An isoleucine on a helix of the target sits at the heart of this site, with other nonpolar side chains beside it and lysines and glutamates around the rim. The target is a site-specific integrase from Aliarcobacter butzleri, possibly just one domain of it, and the binder is a 93-residue minibinder. Every structure and binding effect here is a computer prediction, not a measurement.

Target sequence: MKKKKFTKIRENITEVEYQKLLIYLNGKEDLTTNTKNNLRKTFILLFFTGMRVNEVKQLKIKDINIIFEKEELIIVTHKTRKERKLFFSKEAIKQIKKHFVFDDNSKDEDFIITTKGNPLKTPNSSTFIAKVNSFIQEVLGHRYSSHSFRAE

Starting binder: NKLIEKIIKNFLKKRKQYKKIKKKKKKIYKKNGISDKKFKKNLKKIKKKFKKSLSKEYKQLYKKDKKKKKNKKNKKFKKFLEQTFKYLLKFFD

Modelled complex:
Amino acid sequence: MKKKKFTKIRENITEVEYQKLLIYLNGKEDLTTNTKNNLRKTFILLFFTGMRVNEVKQLKIKDINIIFEKEELIIVTHKTRKERKLFFSKEAIKQIKKHFVFDDNSKDEDFIITTKGNPLKTPNSSTFIAKVNSFIQEVLGHRYSSHSFRAE
Amino acid sequence: NKLIEKIIKNFLKKRKQYKKIKKKKKKIYKKNGISDKKFKKNLKKIKKKFKKSLSKEYKQLYKKDKKKKKNKKNKKFKKFLEQTFKYLLKFFD
């Protein structure tokens, strides 16, 4: 009998835990507004889509529009050049639309995860991933990380 | 023990109950040929009733927690809880 346990290393995030993250983020007073917006967008996408943090970081407004229109997205990681095709349920899109409010002046090439609110700049990946994991662990504990969002 | 978690759990429980009722009523309205407009109107009334029940339970949970602890949860914490509850209601449906 071969092992075919695709065991997750950490605890899976429940909806209670996801809501707890957003609620504590809203009340966090020692983070800039830009940082709070970046983390909020990231947790929403991780929870409803199963994307990786580095994939979320690379998203642009045009990608969000494709998700809303086509209910799918092809993403390519820069380092591996591997394509991933993601499918999005109508419920996930409904929830994302409730959370994401875009400026009428937003351009297709604008990042959703920005450095100091500059739509042309996105933070360093390892720094941002560390920030995401640090906040998750602060609220939920050391057994949790961004990988805890991935169910499949 | 934790008021925030109790508020979240009550919200999720009520939302689950509402979604079950919505599904059952959609099936019945479709079977009976009742218009989408009438269905949506009825759901709005049911949703409002659930939101009122959640508000009542939130207030009861807050009162119970306040009695157990001294008045340390004053203005700031009450405001944070109100914002939390309003945030959760935004995502009821």

That isoleucine is target I23, and binder I4 and I8 from helix 1 close around it together with F80, T84 and L88 from helix 3. Further along, binder L12 lies against target E15 and V16, while binder R15 and K19 pair with target E15 and E91, respectively. Each mutant is built on and compared with the reference, meaning the best design so far, initially the starting binder. All mutations are in the binder.

With L12E/K90Q, the binder is predicted to grip the target far worse. Binder L12 rests on target E15 and V16 in the reference, whereas binder K90 in helix 3 only grazes target K98. The mutant cannot be placed reliably on the target. A carboxylate beside a valine and another glutamate is the likelier problem, though the two mutations are not separated. Neither is kept.

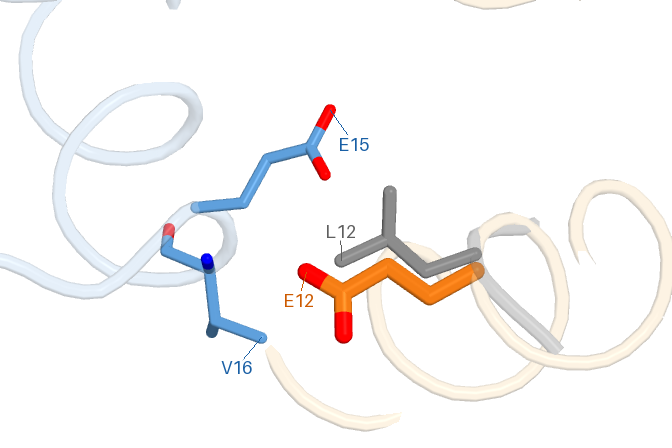
L12E laid onto the reference pose, with the old side chain in gray, the new one in orange and target E15 and V16 in blue. Dashes in these pictures mark polar contacts in a single prediction; some don't hold up in repeat predictions, and the text doesn't count them.

The computed effect of T84V is unfavorable for binding. Binder T84 touches target I23, and with valine there the model no longer settles on a binding position. Valine replaces the threonine hydroxyl with a methyl group, which might seem to suit an isoleucine neighbor. One inference is that this spot has little room for even that extra bulk. The reference stands.

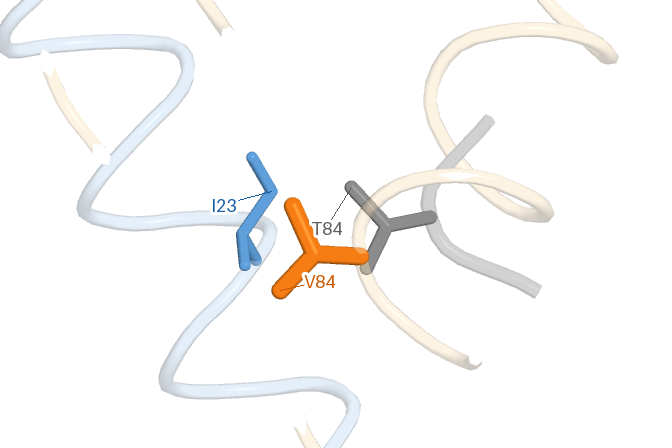
T84V beside target I23.

I8L/L88I is predicted to underperform the reference by a wide margin. Binder I8 nestles among target V16, Q19, K20 and I23, and binder L88 also meets target I23. The mutant yields no trustworthy arrangement of the two chains. Both mutations preserve size and hydrophobicity but move a branch point, suggesting that shape matters at one or both positions. Both are dropped.

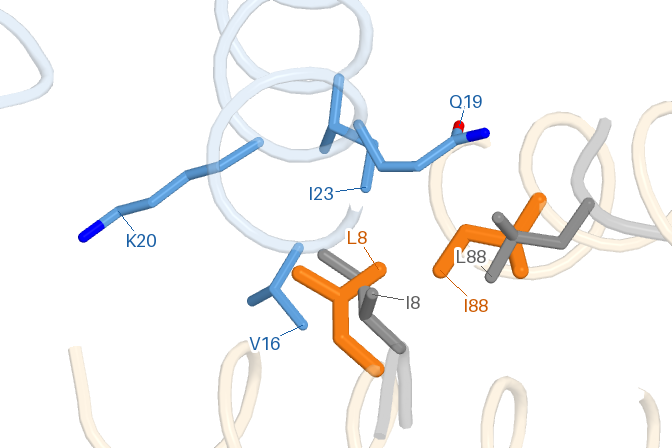
I8L/L88I with target V16, Q19, K20 and I23.

Our read on K47Y/F91N from the models: probably a gain in affinity. Binder position 47, in helix 2, has no lasting contact with the target in either form. In helix 3, binder F91 leans on target K98 and H99, whereas N91 hydrogen-bonds to target Q95 and H99. Binder Y87 also gains a hydrogen bond to target Q19 and binder K90 a backbone hydrogen bond with target K98, while binder I4 slips off target I23. A small amide plausibly suits this polar edge better than a phenyl ring, although F91N is not tested alone. The double mutant becomes the reference.

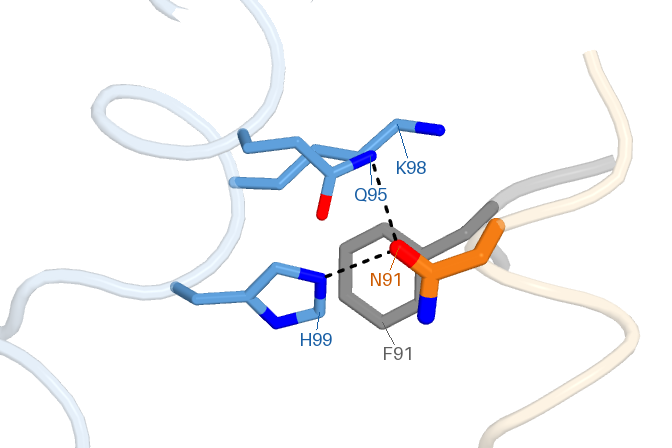
F91N with target Q95, K98 and H99.

With I4L/E5D, the modelled binder appears to bind less tightly. Binder L4 keeps the contact with target Y24 and adds target K20. The shorter binder D5 retains the salt bridge to that lysine but no longer lies against it. Across on helix 3, binder F80 loses target G27, binder L88 loses target I23, and binder Y87 gives up its hydrogen bond to target Q19. Small changes in helix 1 may thus shift how the whole binder sits. The pair is set aside.

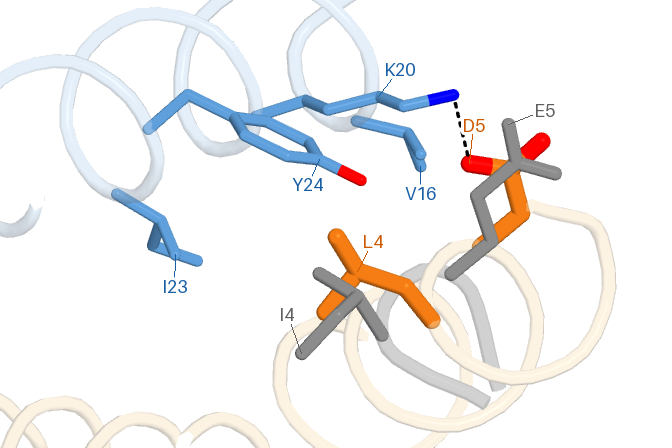
I4L/E5D with target V16, K20, I23 and Y24.

With F80D/Y87R, the expected grip on the target is much weaker. In the reference, binder F80 covers target I23, Y24 and G27, and binder Y87 lies over target Q19, L22, I23 and H99 while hydrogen-bonding to the glutamine. No dependable complex emerges for the mutant. Trading both rings for charges probably strips the cover from a largely nonpolar patch, but the share of each mutation is unknown. Both rings stay.

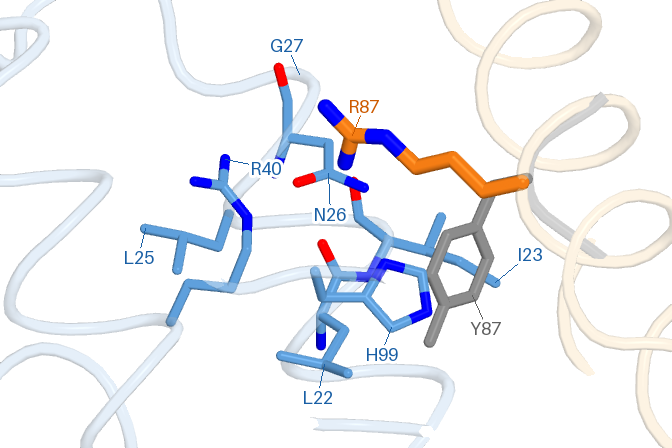
Y87R laid onto the reference pose, among target residues including L22, I23, N26 and H99.

K2R/K78Q is computed to be neutral for binding. Neither binder position 2 in helix 1 nor position 78 in helix 3 engages the target consistently, before or after mutation, which fits the lack of effect. The mutations are not carried forward.

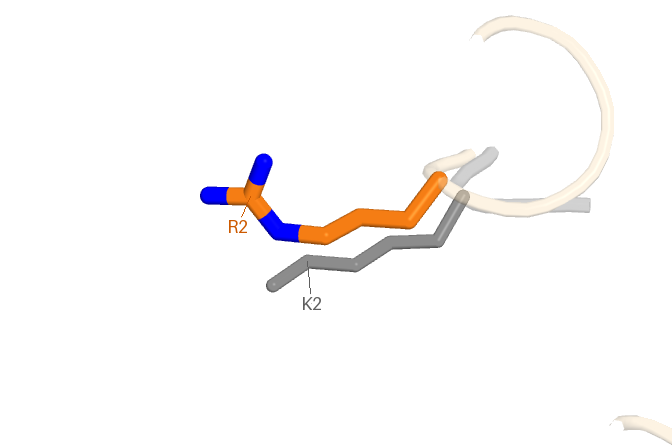
K2R, with no target residue near enough to draw.

I4L alone falls short of the reference in the predictions. Binder residue 4 touches target Y24 as either isoleucine or leucine, so the contacts do not explain the loss. The result does suggest that I4L could account for at least part of the drop with I4L/E5D. Isoleucine is retained.

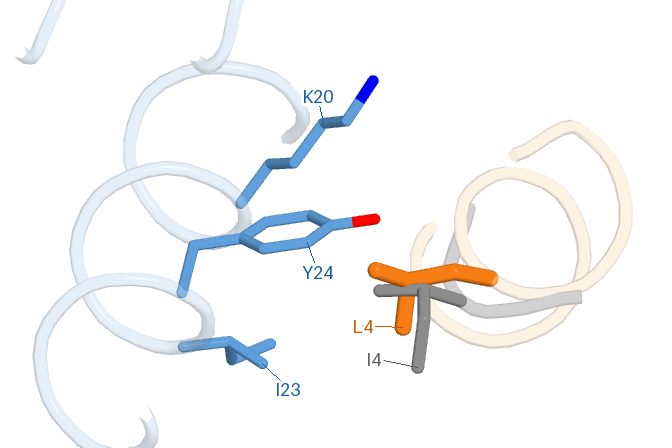
I4L with target K20, I23 and Y24.

Our read on L12F/D93E: probably a loss in predicted affinity. Binder F12 keeps target E15 and V16 and extends to target Q19, which binder I8 now ceases to touch. Binder R15 also loses a salt bridge to target E91. At the binder's C-terminus, D93 has a salt bridge and a backbone hydrogen bond with target K94, and E93 holds neither. The larger ring may displace its neighbors, the longer acid may fit poorly, or both. The reference is unchanged.

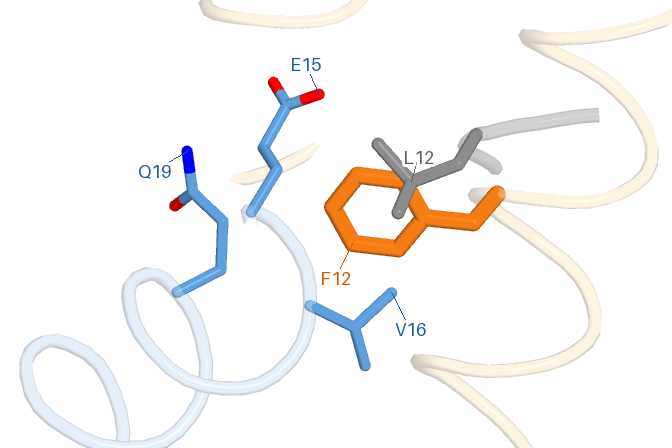
L12F with target E15, V16 and Q19.

With K26R/I28E, the binder appears in the models to bind more tightly. Both positions lie in binder helix 1 and make no persistent target contact in either form. The only contact change is the loss of the backbone hydrogen bond between binder K90 and target K98, which does not account for a gain. An indirect effect on the binder's fold or charge is possible. Both mutations enter the reference.

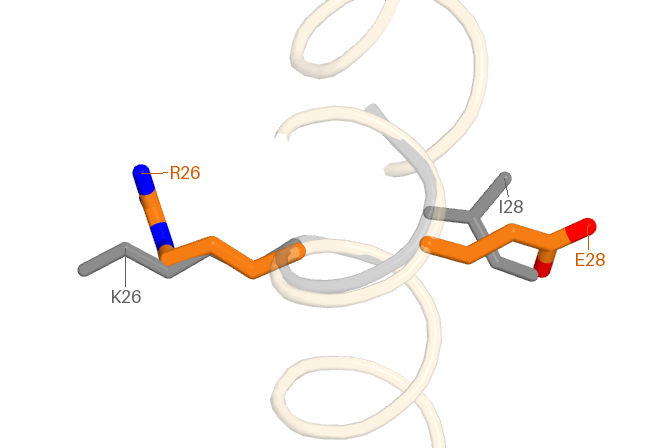
K26R/I28E, with no target residue close enough to show.

With R15L/K19E, the predicted grip is far worse. Binder R15 forms salt bridges with target E15 and E91, and binder K19 with target E91, while neither replacement holds on to the target. Binder N91 gains a backbone hydrogen bond with target K98, but binder K76 loses its salt bridge to target E29 and binder D93 its backbone hydrogen bond with target K94. Removing one positive charge and reversing another probably leaves helix 1 mismatched with this acidic patch. The mutant is discarded.

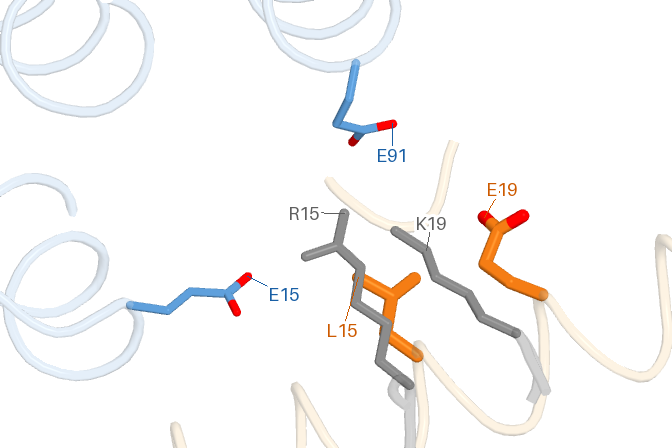
R15L/K19E with target E15 and E91.

The modelled effect of L12M/Y87A is strongly unfavorable for binding. In the reference, binder L12 sits on target E15 and V16, and binder Y87 covers target L22 and I23 while hydrogen-bonding to target Q19. The mutant's position on the target is uncertain. Alanine offers neither ring nor hydroxyl, making it the more obvious suspect, but the flexible methionine may cost something too. Neither is adopted.

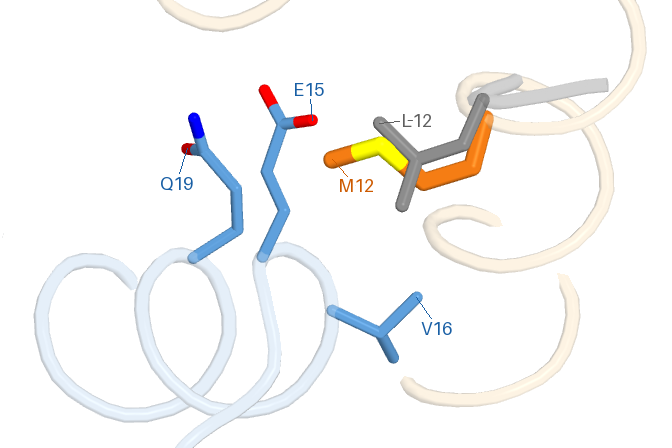
L12M with target E15, V16 and Q19.

K9V/D93S roughly matches the reference in predicted binding. Binder position 9 in helix 1 touches target V16 as lysine or as valine. The backbone hydrogen bond at binder position 93 moves from target K94 to K98, and binder Y87 now also rests against target Q19. Neither original charge seems essential, unless the two effects cancel. The reference stays as it is.

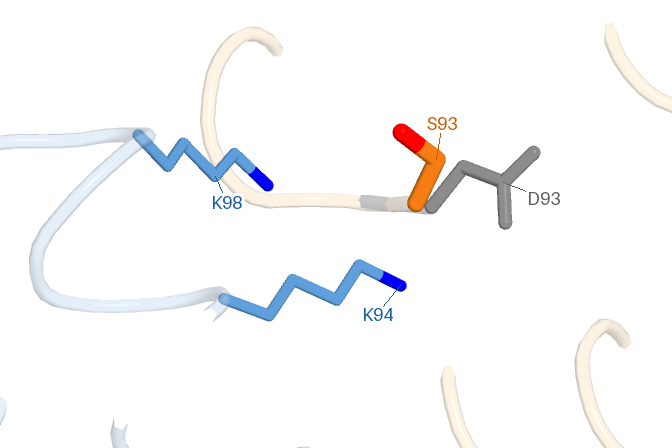
D93S with target K94 and K98.

Our read on F80Y/D93L: probably a loss in computed affinity. Binder Y80 still covers target I23, Y24 and G27 and adds a hydrogen bond to the backbone of that isoleucine. Binder L93 keeps the backbone hydrogen bond with target K94. The contacts therefore give no clear cause, though desolvating a hydroxyl or removing an acid near target lysines could be costly. Both mutations are left behind.

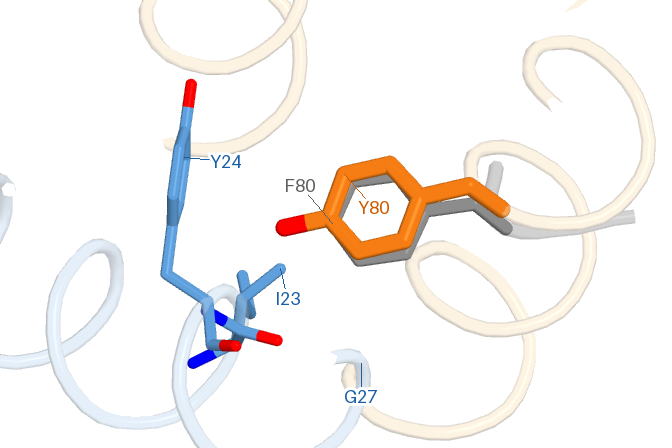
F80Y with target I23, Y24 and G27.

With K16R/K90D, the binder is expected to bind more tightly. Binder position 16 in helix 1 has no stable target contact either way. Where binder K90 merely brushes target K98, D90 makes a backbone hydrogen bond with it. Swapping a positive charge for a negative one near that lysine plausibly helps as well, although a contribution from K16R cannot be excluded. This mutant is the new reference.

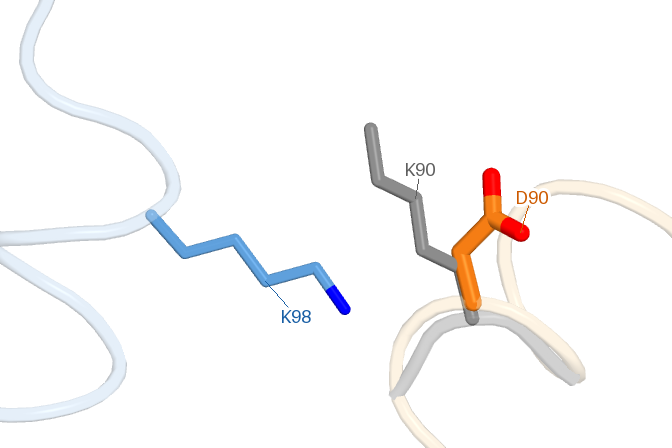
K90D beside target K98.

With E5Y/L12Q, the modelled binder grips the target much worse. Binder E5 lies along target K20 and forms a salt bridge with it, and binder L12 covers target E15 and V16. The mutant finds no convincing docked position. It gives up a charge pair and puts a polar amide in a nonpolar contact, and either could unseat helix 1. Neither mutation is kept.

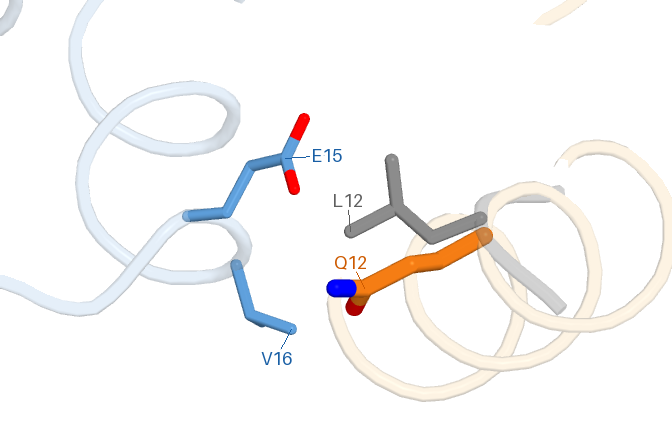
L12Q laid onto the reference pose, with target E15 and V16.

The predicted effect of T84A is favorable for binding. Binder A84 touches target I23 just as T84 does, so no new contact explains the gain. Taken with the loss for T84V, it suggests a tight spot where a small side chain lets the helices sit comfortably together. Alanine also favors a helix more than either β-branched residue does. The mutation is kept.

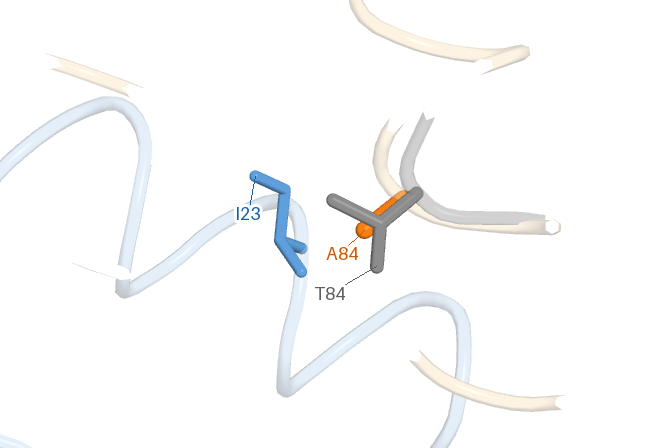
T84A beside target I23.

The best design overall is this last reference, carrying K16R/K26R/I28E/K47Y/T84A/K90D/F91N. It is predicted to bind far better than the starting binder, and its interface is modelled with confidence.

Final binder: NKLIEKIIKNFLKKRRQYKKIKKKKRKEYKKNGISDKKFKKNLKKIYKKFKKSLSKEYKQLYKKDKKKKKNKKNKKFKKFLEQAFKYLLDNFD

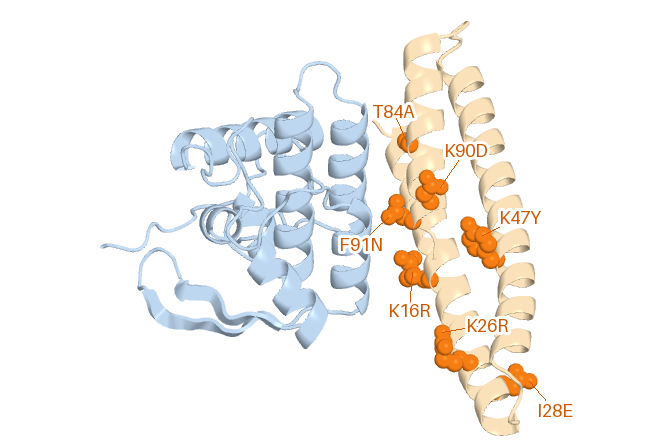
The whole final complex, with the target in pale blue, the binder in pale orange and side chains that differ from the start as orange spheres.

The predictions favor a closely fitted nonpolar cover over target I23: isoleucines at binder positions 4 and 8, leucine at 88, aromatic rings at 80 and 87, and a small alanine at 84. Binder Y87 also supplies a hydrogen bond to target Q19, and binder L12 extends the cover to target V16. Only the preferences at binder positions 4 and 84 rest on single mutations, and the others are inferred from pairs.

Around that core, the predictions favor complementary polar groups. Binder E5 faces target K20, binder R15 and K19 face the acidic patch of target E15 and E91, and binder K76 meets target E29. Near target K98 and H99, the better-ranked designs carry short polar residues, binder D90 and N91. The models argue against removing the positive charges opposite the acidic patch, or trading the core rings for charged or tiny side chains. Every mutant that replaces binder L12 also fares worse, and even swaps as mild as I4L or T84V lower predicted binding.